# Substitutions in a minibinder against a secretin-like domain

The target was a type II/III secretion system secretin-like domain-containing protein from unclassified Acidobacteriota, possibly just one domain of it.

Target sequence: MTKHLQTLALVSAFALASTAIVRAQEKDKDKPAAATPKAAPVVVTPLKAQVVIARYQGEKKISSMPYTLTMNAAPPNNHANLRMGAKIPVMRITAGPAQVVDGKTIPQVGPIQYQDVGTNIDCFTTALDDGRFLLNITIDDSSVYPDEQAPGGAKGNPSFRSFRASNSMVLKNGETGQFTTATDKVSGEIVKVDVTLTVMK

Starting minibinder, 83 residues: SPVDAAREQSLRVLDRITRDEPAADQRAGRRRLREAEPDPDGLEIVYDPAGRLRLARVRFRILFAGFPVELFYELELRIAGNN

Here is the predicted structure of the unmutated complex.
């Protein structure tokens, strides 16, 4: 007589984990019972994805921003998200009454408003049968134009720039691949994105 | 530690958003961020049963040139199909 299944309580992505031990006990009468179900521990290969977003003016590298994500090569934790940035204060010139100080007109400034700038990286990883990894990566990067590069030159109203790309790539352990290359038509800068995958053990 | 990782990445963000500010303000801002404690209302570190990091949410609030600036960092491992 075989008995029975217990429900495995799954750990939530948001840390409200409940642990449940699934126990399968097989009681067989006179004959050798079916083998005890194999409840082997899940061996998960941890991965590190290093994403480097570099900007070039002509052939000169003008910035290089590394980002690191960690994830596993198999479900349930084969999808990682990195979101980082800042909330910056923005003061806008308004149409209210201006002050005159020493013969100069000082424009009315409205209340401080906060704007999010930063980077969001989603990475989904699947191990392939040949020991390589398929990565699905989405990058969304936003920032503020420097005043001298800002389109339209609006005083008190910052201009924002963004870069978004989504692609897939296959990498082996330790390999670096070029994810994308794009040109910022306003600044003339070239954006290059490289991804390095490392198996962590 | 996840907080140390968040601080290092937030320092890079701060450098990027303040690159056109006076050097003295940049130095003071970096110092303040290095010394800042995480905002307790914005701090959440969660590990899975195997001891691996599932969520690191960290927020720093500093003054930069007299203005409050918030630096945020969030790393999350998501279960497939939970986008």
């Amino acid at each position: 007589m075989t008995k029975h299944l217990q429900t495995l309580a799954l750990v939530s992505a948001f840390a409200l984990a409940s642990t449940a031990i699934v126990r399968a006990q097989e009681k067989d009468k006179d004959k050798p019972a079916a083998a005890t179900p194999k409840a082997a521990p899940v061996v998960v290969t941890p991965l590190k994805a290093q994403v480097v977003i570099a900007r070039y003016q002509g052939e000169k590298k003008i910035s290089s921003m590394p980002y690191t994500l960690t994830m596993n090569a198999a479900p349930p934790n084969n999808h990682a998200n990195l979101r980082m940035g800042a909330k910056i204060p923005v003061m806008r010139i308004t149409a209210g009454p201006a002050q005159v100080v020493d013969g100069k007109t000082i424009p009315q400034v409205g209340p401080i408003q906060y704007q999010d700038v930063g980077t969001n990286i989603d990475c989904f990883t699947t191990a392939l049968d040949d020991g390589r990894f398929l990565l699905n990566i989405t990058i969304d990067d936003s920032s503020v134009y420097p005043d001298e590069q800002a389109p339209g030159g609006a005083k008190g109203n910052p201009s924002f720039r963004s870069f978004r790309a989504s692609n897939s790539m296959v990498l082996k352990n330790g390999e670096t691949g070029q994810f994308t290359t794009a040109t910022d038509k306003v600044s003339g800068e070239i954006v290059k994105v490289d991804v390095t995958l490392t198996v962590m053990k | 530690s996840p907080v140390d990782a968040a601080r290092e990445q937030s320092l890079r963000v701060l450098d990027r958003i303040t690159r056109d500010e006076p050097a003295a303000d940049q130095r003071a801002g970096r110092r303040r961020l290095r010394e800042a404690e995480p905002d307790p209302d914005g701090l959440e570190i969660v590990y899975d049963p195997a001891g691996r990091l599932r969520l690191a949410r960290v927020r720093f609030r500093i003054l930069f040139a007299g203005f409050p600036v918030e630096l945020f960092y969030e790393l999350e491992l998501r279960i497939a199909g939970n986008n």

The site lay mostly on β-strands. The binder's third strand paired with the target backbone from His79 to Lys87, while its first helix rested against target Met65, Pro66 and Met84. All structures and binding effects here are a prediction model's presumably sensible guesses, not measurements.

Each variant was compared with the baseline, meaning the best design up to that point.

## R16F

Binder Arg16, in the first helix, formed a salt bridge with target Asp141. Substituting phenylalanine was predicted to be harmful, and the baseline stood. The ring lay against target Ser63, Met65 and Ser143, but the salt bridge disappeared, as did a hydrogen bond from the binder's Pro68 backbone to target Tyr114. The new packing may not have repaid those losses.

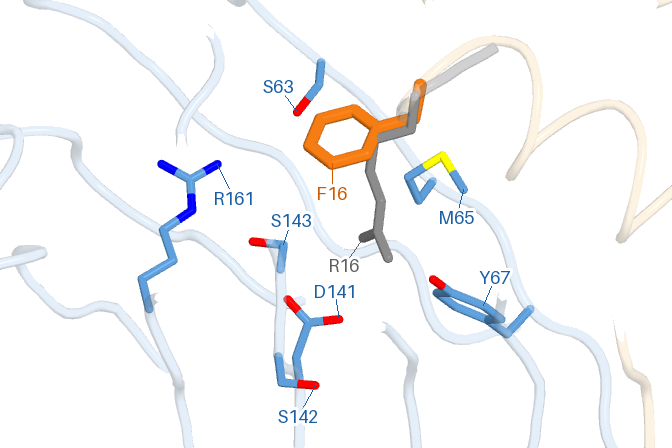
R16F, with the old side chain in gray, the new one in orange, and target residues including Ser63, Met65 and Asp141 in blue. Throughout, dashed lines are the polar contacts of just the one model drawn; some don't hold up in repeat predictions, and the text doesn't count them.

## I79N

Binder Ile79, in the loop after the third strand, touched target Pro76. Asparagine was predicted to be very helpful and entered the baseline. It kept that contact and hydrogen-bonded to the backbone of target Asn77. Nearby, the backbones of binder Leu53 and Arg78 gained hydrogen bonds to target Asn77 and Asn78, respectively. A small polar residue probably suited this loop's exposed backbone better than a branched hydrocarbon did.

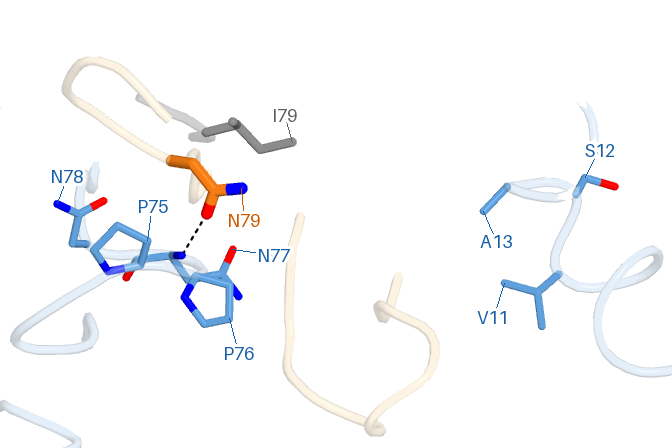
I79N beside target Pro76, Asn77 and Asn78.

## R12L/R16Y

In the binder helix, Arg12 rested on target Met65 and Pro66, and Arg16 paired with target Asp141. The double substitution was predicted to be helpful and was carried forward.

The binder shifted, with Leu12 against target Pro66 and Tyr16 against target Ser63 and Met65. Binder Gln9 also gained a hydrogen bond to the target's Thr68 backbone. Uncharged side chains plausibly suited this rather nonpolar patch, but neither substitution can take sole credit. Tyrosine gave up the salt bridge just as phenylalanine had, so that loss was not decisive by itself.

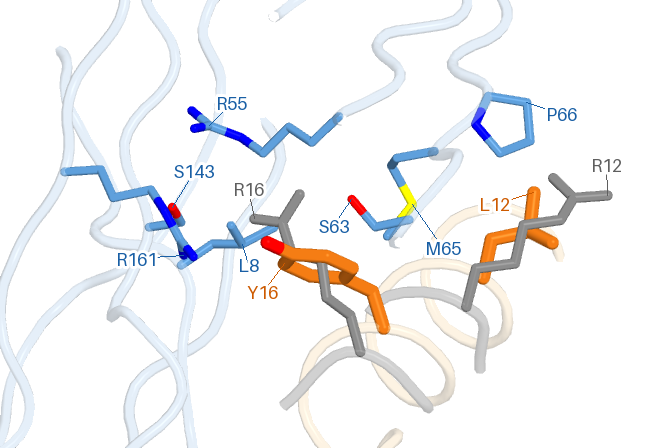
R12L/R16Y near target Ser63, Met65 and Pro66.

## V13Y

Binder Val13, on the same helix face, contacted target Met84. Tyrosine here was predicted to be helpful, and the baseline took it on. The larger side chain reached target Met65, Tyr67, Met84, Gly85 and Ala86 and hydrogen-bonded to the backbone of Gly118. It likely filled space that valine could not, while finding a partner for its hydroxyl.

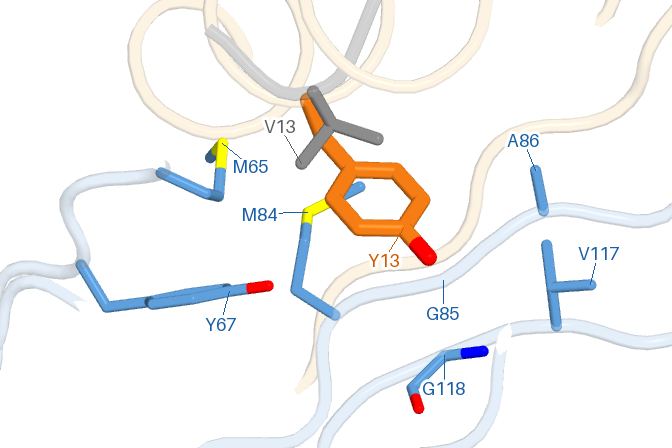
V13Y among target Met65, Tyr67, Met84 and Gly118.

## R52W/N82V

Of these binder loop residues, Arg52 touched target Pro76 and Asn82 had no consistent partner. The pair was predicted to be harmless but offered no advantage, so it was not kept. Trp52 contacted target Val44 as well as Pro76, while Val82 remained unengaged. Extra packing at this edge apparently mattered little.

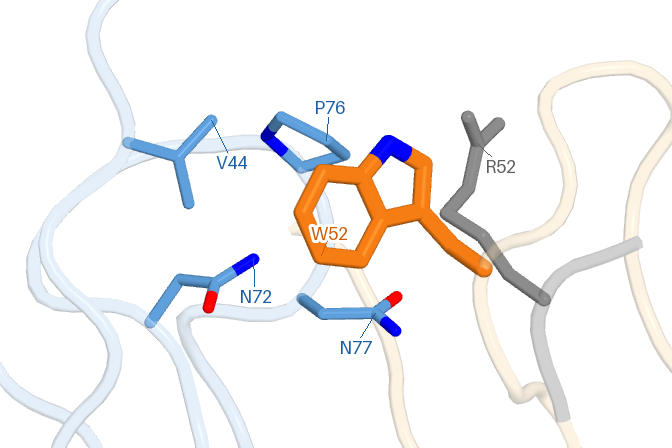
R52W near target Val44 and Pro76.

## L77F

Binder Leu77, in the pairing strand, sat against target Met71, Asn77 and Ala80. Phenylalanine was predicted to be neutral, and leucine stayed. The ring exchanged target Met71 for Thr70 and kept the other partners, suggesting an even trade between hydrophobic side chains.

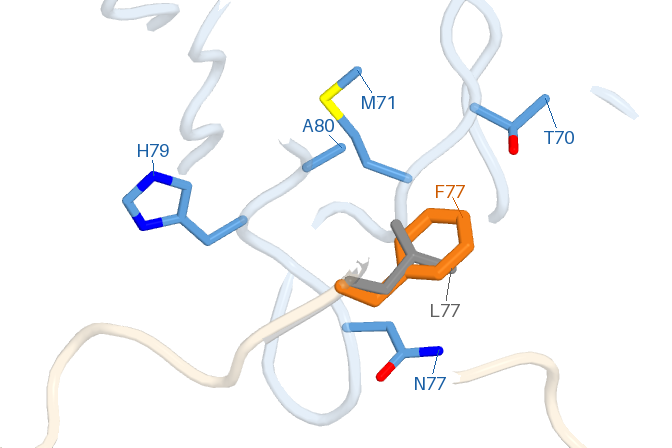
L77F with target Thr70, Met71 and Ala80.

## N83W

Asn83, the binder's C-terminal residue, made no lasting contact with the target. Tryptophan was predicted to be harmless, leaving the baseline unchanged. It reached target Asn78 and Thr126, but contacts from a presumably mobile chain end may be worth little.

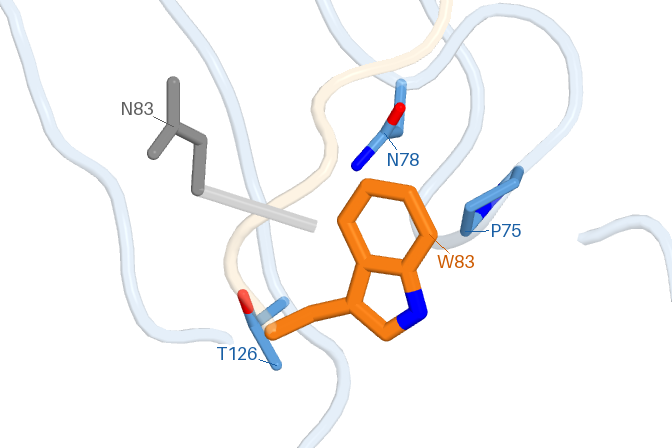
N83W near target Asn78 and Thr126, with the old binder superposed on the new pose.

## R52K/N79S

Binder Arg52 and Asn79 both touched target Pro76, and Asn79 also bonded to the target's Asn77 backbone. This variant was predicted to make no real difference and was set aside. Lys52 only grazed target Asn77, while Ser79 preserved the hydrogen bond. Serine, also small and polar, seemed an adequate stand-in.

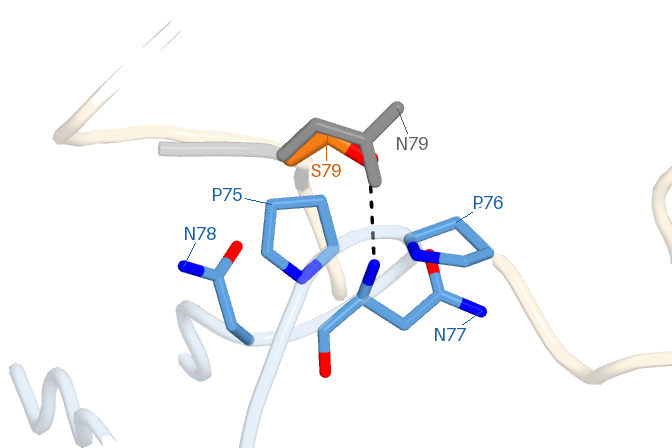
N79S beside target Pro76 and Asn77.

## E74D

Binder Glu74 lay against target Arg83 and paired with its backbone. Shortening it to aspartate was predicted to be harmless, with no gain to carry forward. Asp74 kept the pairing and formed a salt bridge with Arg83. However, binder Arg59 and Arg19 now sat near target Arg83 and Arg161, respectively, and repulsion may have offset any benefit.

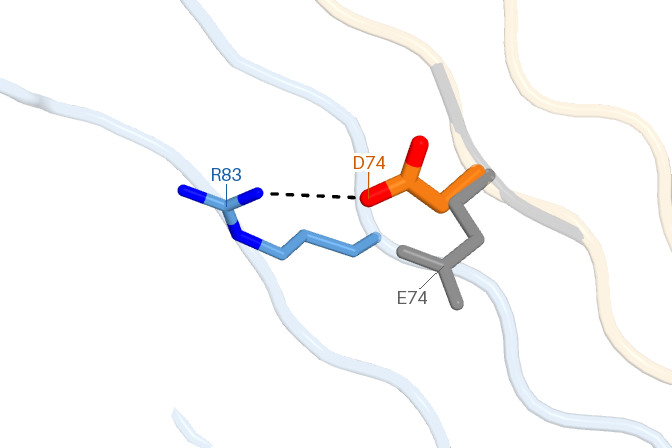
E74D opposite target Arg83.

## Q9F/E74H

Binder Gln9 hydrogen-bonded from the helix to the backbones of target Pro66 and Thr68 and touched Tyr67 and Met84. Binder Glu74 paired with target Arg83. Replacing both was predicted to be harmful, and the variant was dropped.

Phe9 contacted target Thr68 and Met84 but lost the hydrogen bonds, whereas His74 kept glutamate's contacts. That points to position 9 as the likelier cause, although removing a negative charge beside target Arg83 could have contributed.

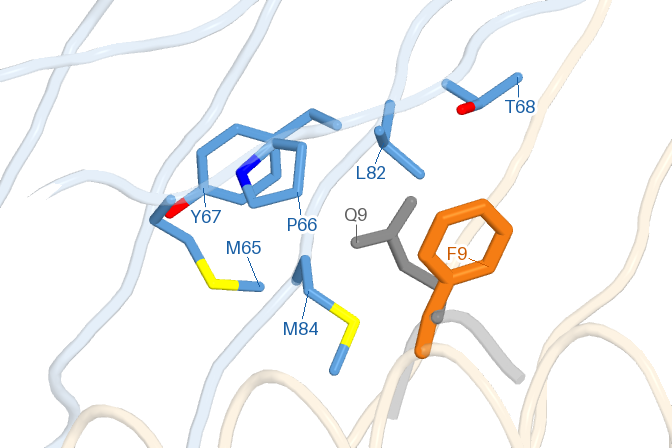
Q9F near target Pro66, Thr68 and Met84.

## R78D/N79S

Binder Arg78 paired with the backbones of target Asn78 and His79 and made further contacts with His79. Binder Asn79 engaged target Pro76 and Asn77. Together the substitutions were predicted to be neutral and were not adopted.

Asp78 retained only the backbone pairing with target His79, which Ser79 merely brushed. The contacts do not explain this tolerance, and they caution against crediting the earlier I79N gain to its hydrogen bond alone.

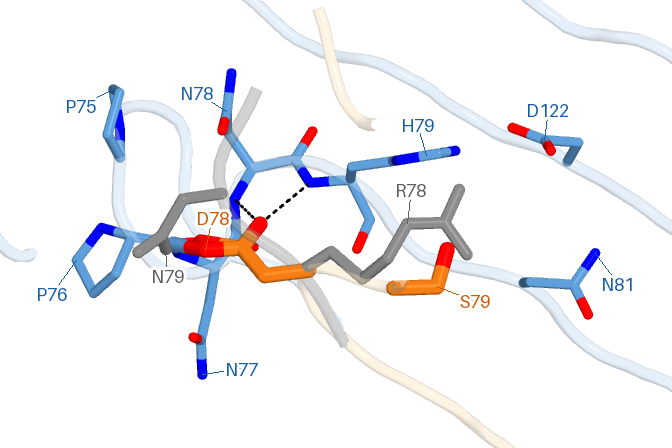
R78D/N79S with target Pro76, Asn77, Asn78 and His79.

## L53K

Binder Leu53, in a loop, hydrogen-bonded through its backbone to target Asn77. Lysine was predicted to be harmless, and the baseline held. Only a faint contact with Asn77 remained, so that bond appeared dispensable.

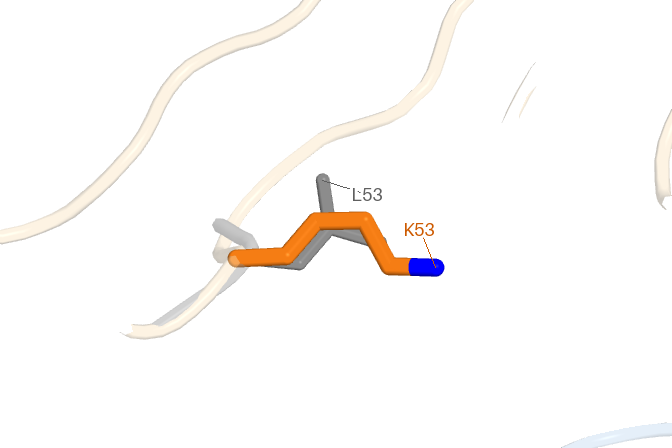
L53K, with no target residue near enough to draw.

## V69L

Binder Val69, early in the third strand, lightly touched target Lys87, Ile88 and Pro89. The change to leucine was predicted to be neutral and was not retained. Leu69 settled against target Ile88, but this packing seemingly added little to an already paired strand.

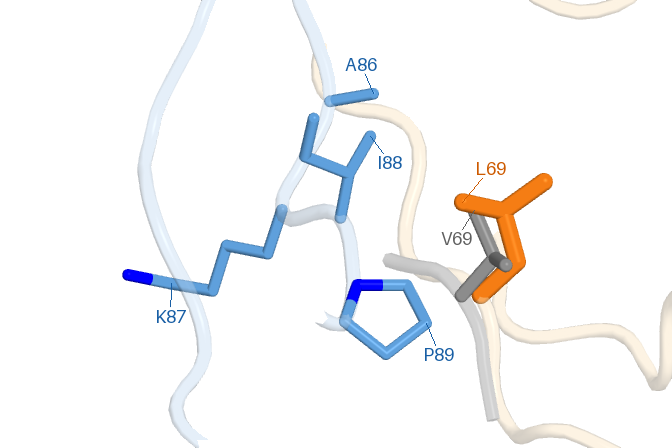
V69L beside target Lys87, Ile88 and Pro89.

## R19E/R78K

Binder Arg19, just past the helix, rested on target Ser63, while binder Arg78 engaged target Asn78 and His79. The combination was predicted to be harmless without improving on the baseline. Glu19 only skimmed target Ile62 and Ser63. Lys78 lost the additional hydrogen bond to target His79 but kept the packing and backbone pairing, consistent with the main chain mattering most there.

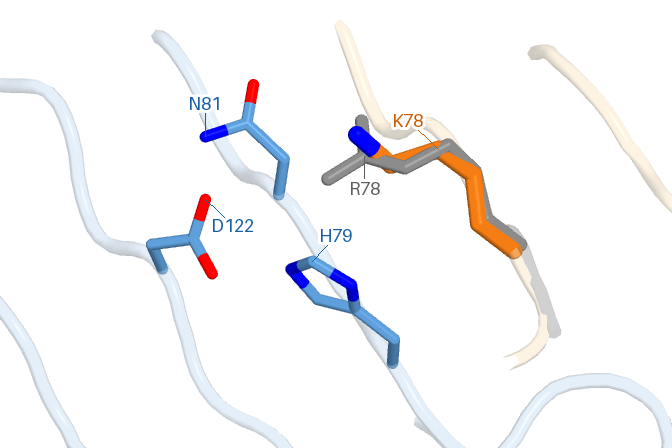
R78K near target His79, Asn81 and Asp122.

## P68A/V69K

Binder Pro68 had only marginal contact with target Pro89 and Tyr114, as did binder Val69 with target Lys87, Ile88 and Pro89. These substitutions were predicted to be neutral, so neither was kept. Both new residues stayed just as loosely engaged, which probably explains the indifference.

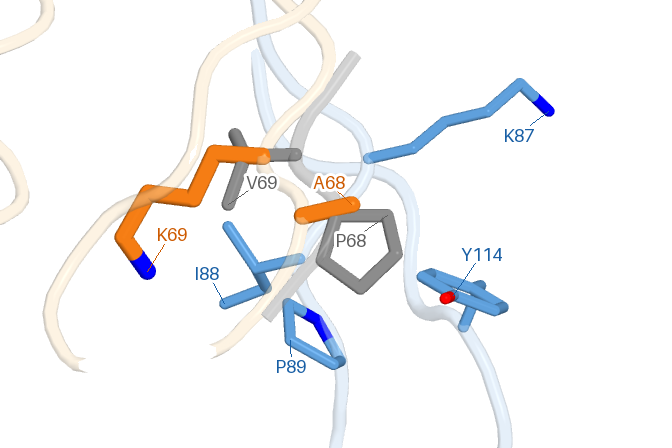
P68A/V69K near target Lys87, Ile88, Pro89 and Tyr114.

## The best design and what this target wants

The best design carried R12L/V13Y/R16Y/I79N. It was predicted to be far better than the start, with a confidently modelled interface.

Final sequence: SPVDAAREQSLLYLDYITRDEPAADQRAGRRRLREAEPDPDGLEIVYDPAGRLRLARVRFRILFAGFPVELFYELELRNAGNN

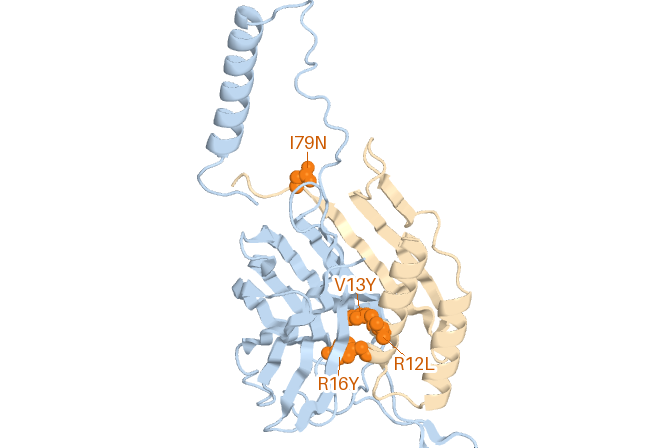
The final complex, with the target in pale blue, the binder in pale orange and the substituted side chains as orange spheres.

The predictions favored a binder strand that pairs with the target through the backbones of Glu70, Phe72, Glu74, Glu76 and Arg78. Between these, binder Leu71, Tyr73, Leu75 and Leu77 covered target Met84, Leu82, Ala80 and Met71, and binder Phe67 met target Pro89, Met91 and Ile112. Among those hydrophobic positions only 77 was varied, and it accepted phenylalanine.

On the binder helix, they favored tyrosine at 13, reaching target Met65, Met84 and the Gly118 backbone, along with Leu12 and Tyr16 as a pair. Position 9 appeared best left as glutamine, able to bond to the target backbone. At binder position 79, beside target Pro76 and Asn77, they favored a small polar side chain: asparagine, or probably serine, which was tested only in combinations.

The choices to avoid, by these predictions, were isoleucine at 79, R16F alone and Q9F/E74H. Extra bulk or altered charge around the binder's margins, at positions 19, 52, 53, 69, 78 and 83, was tolerated but brought no expected gain in binding.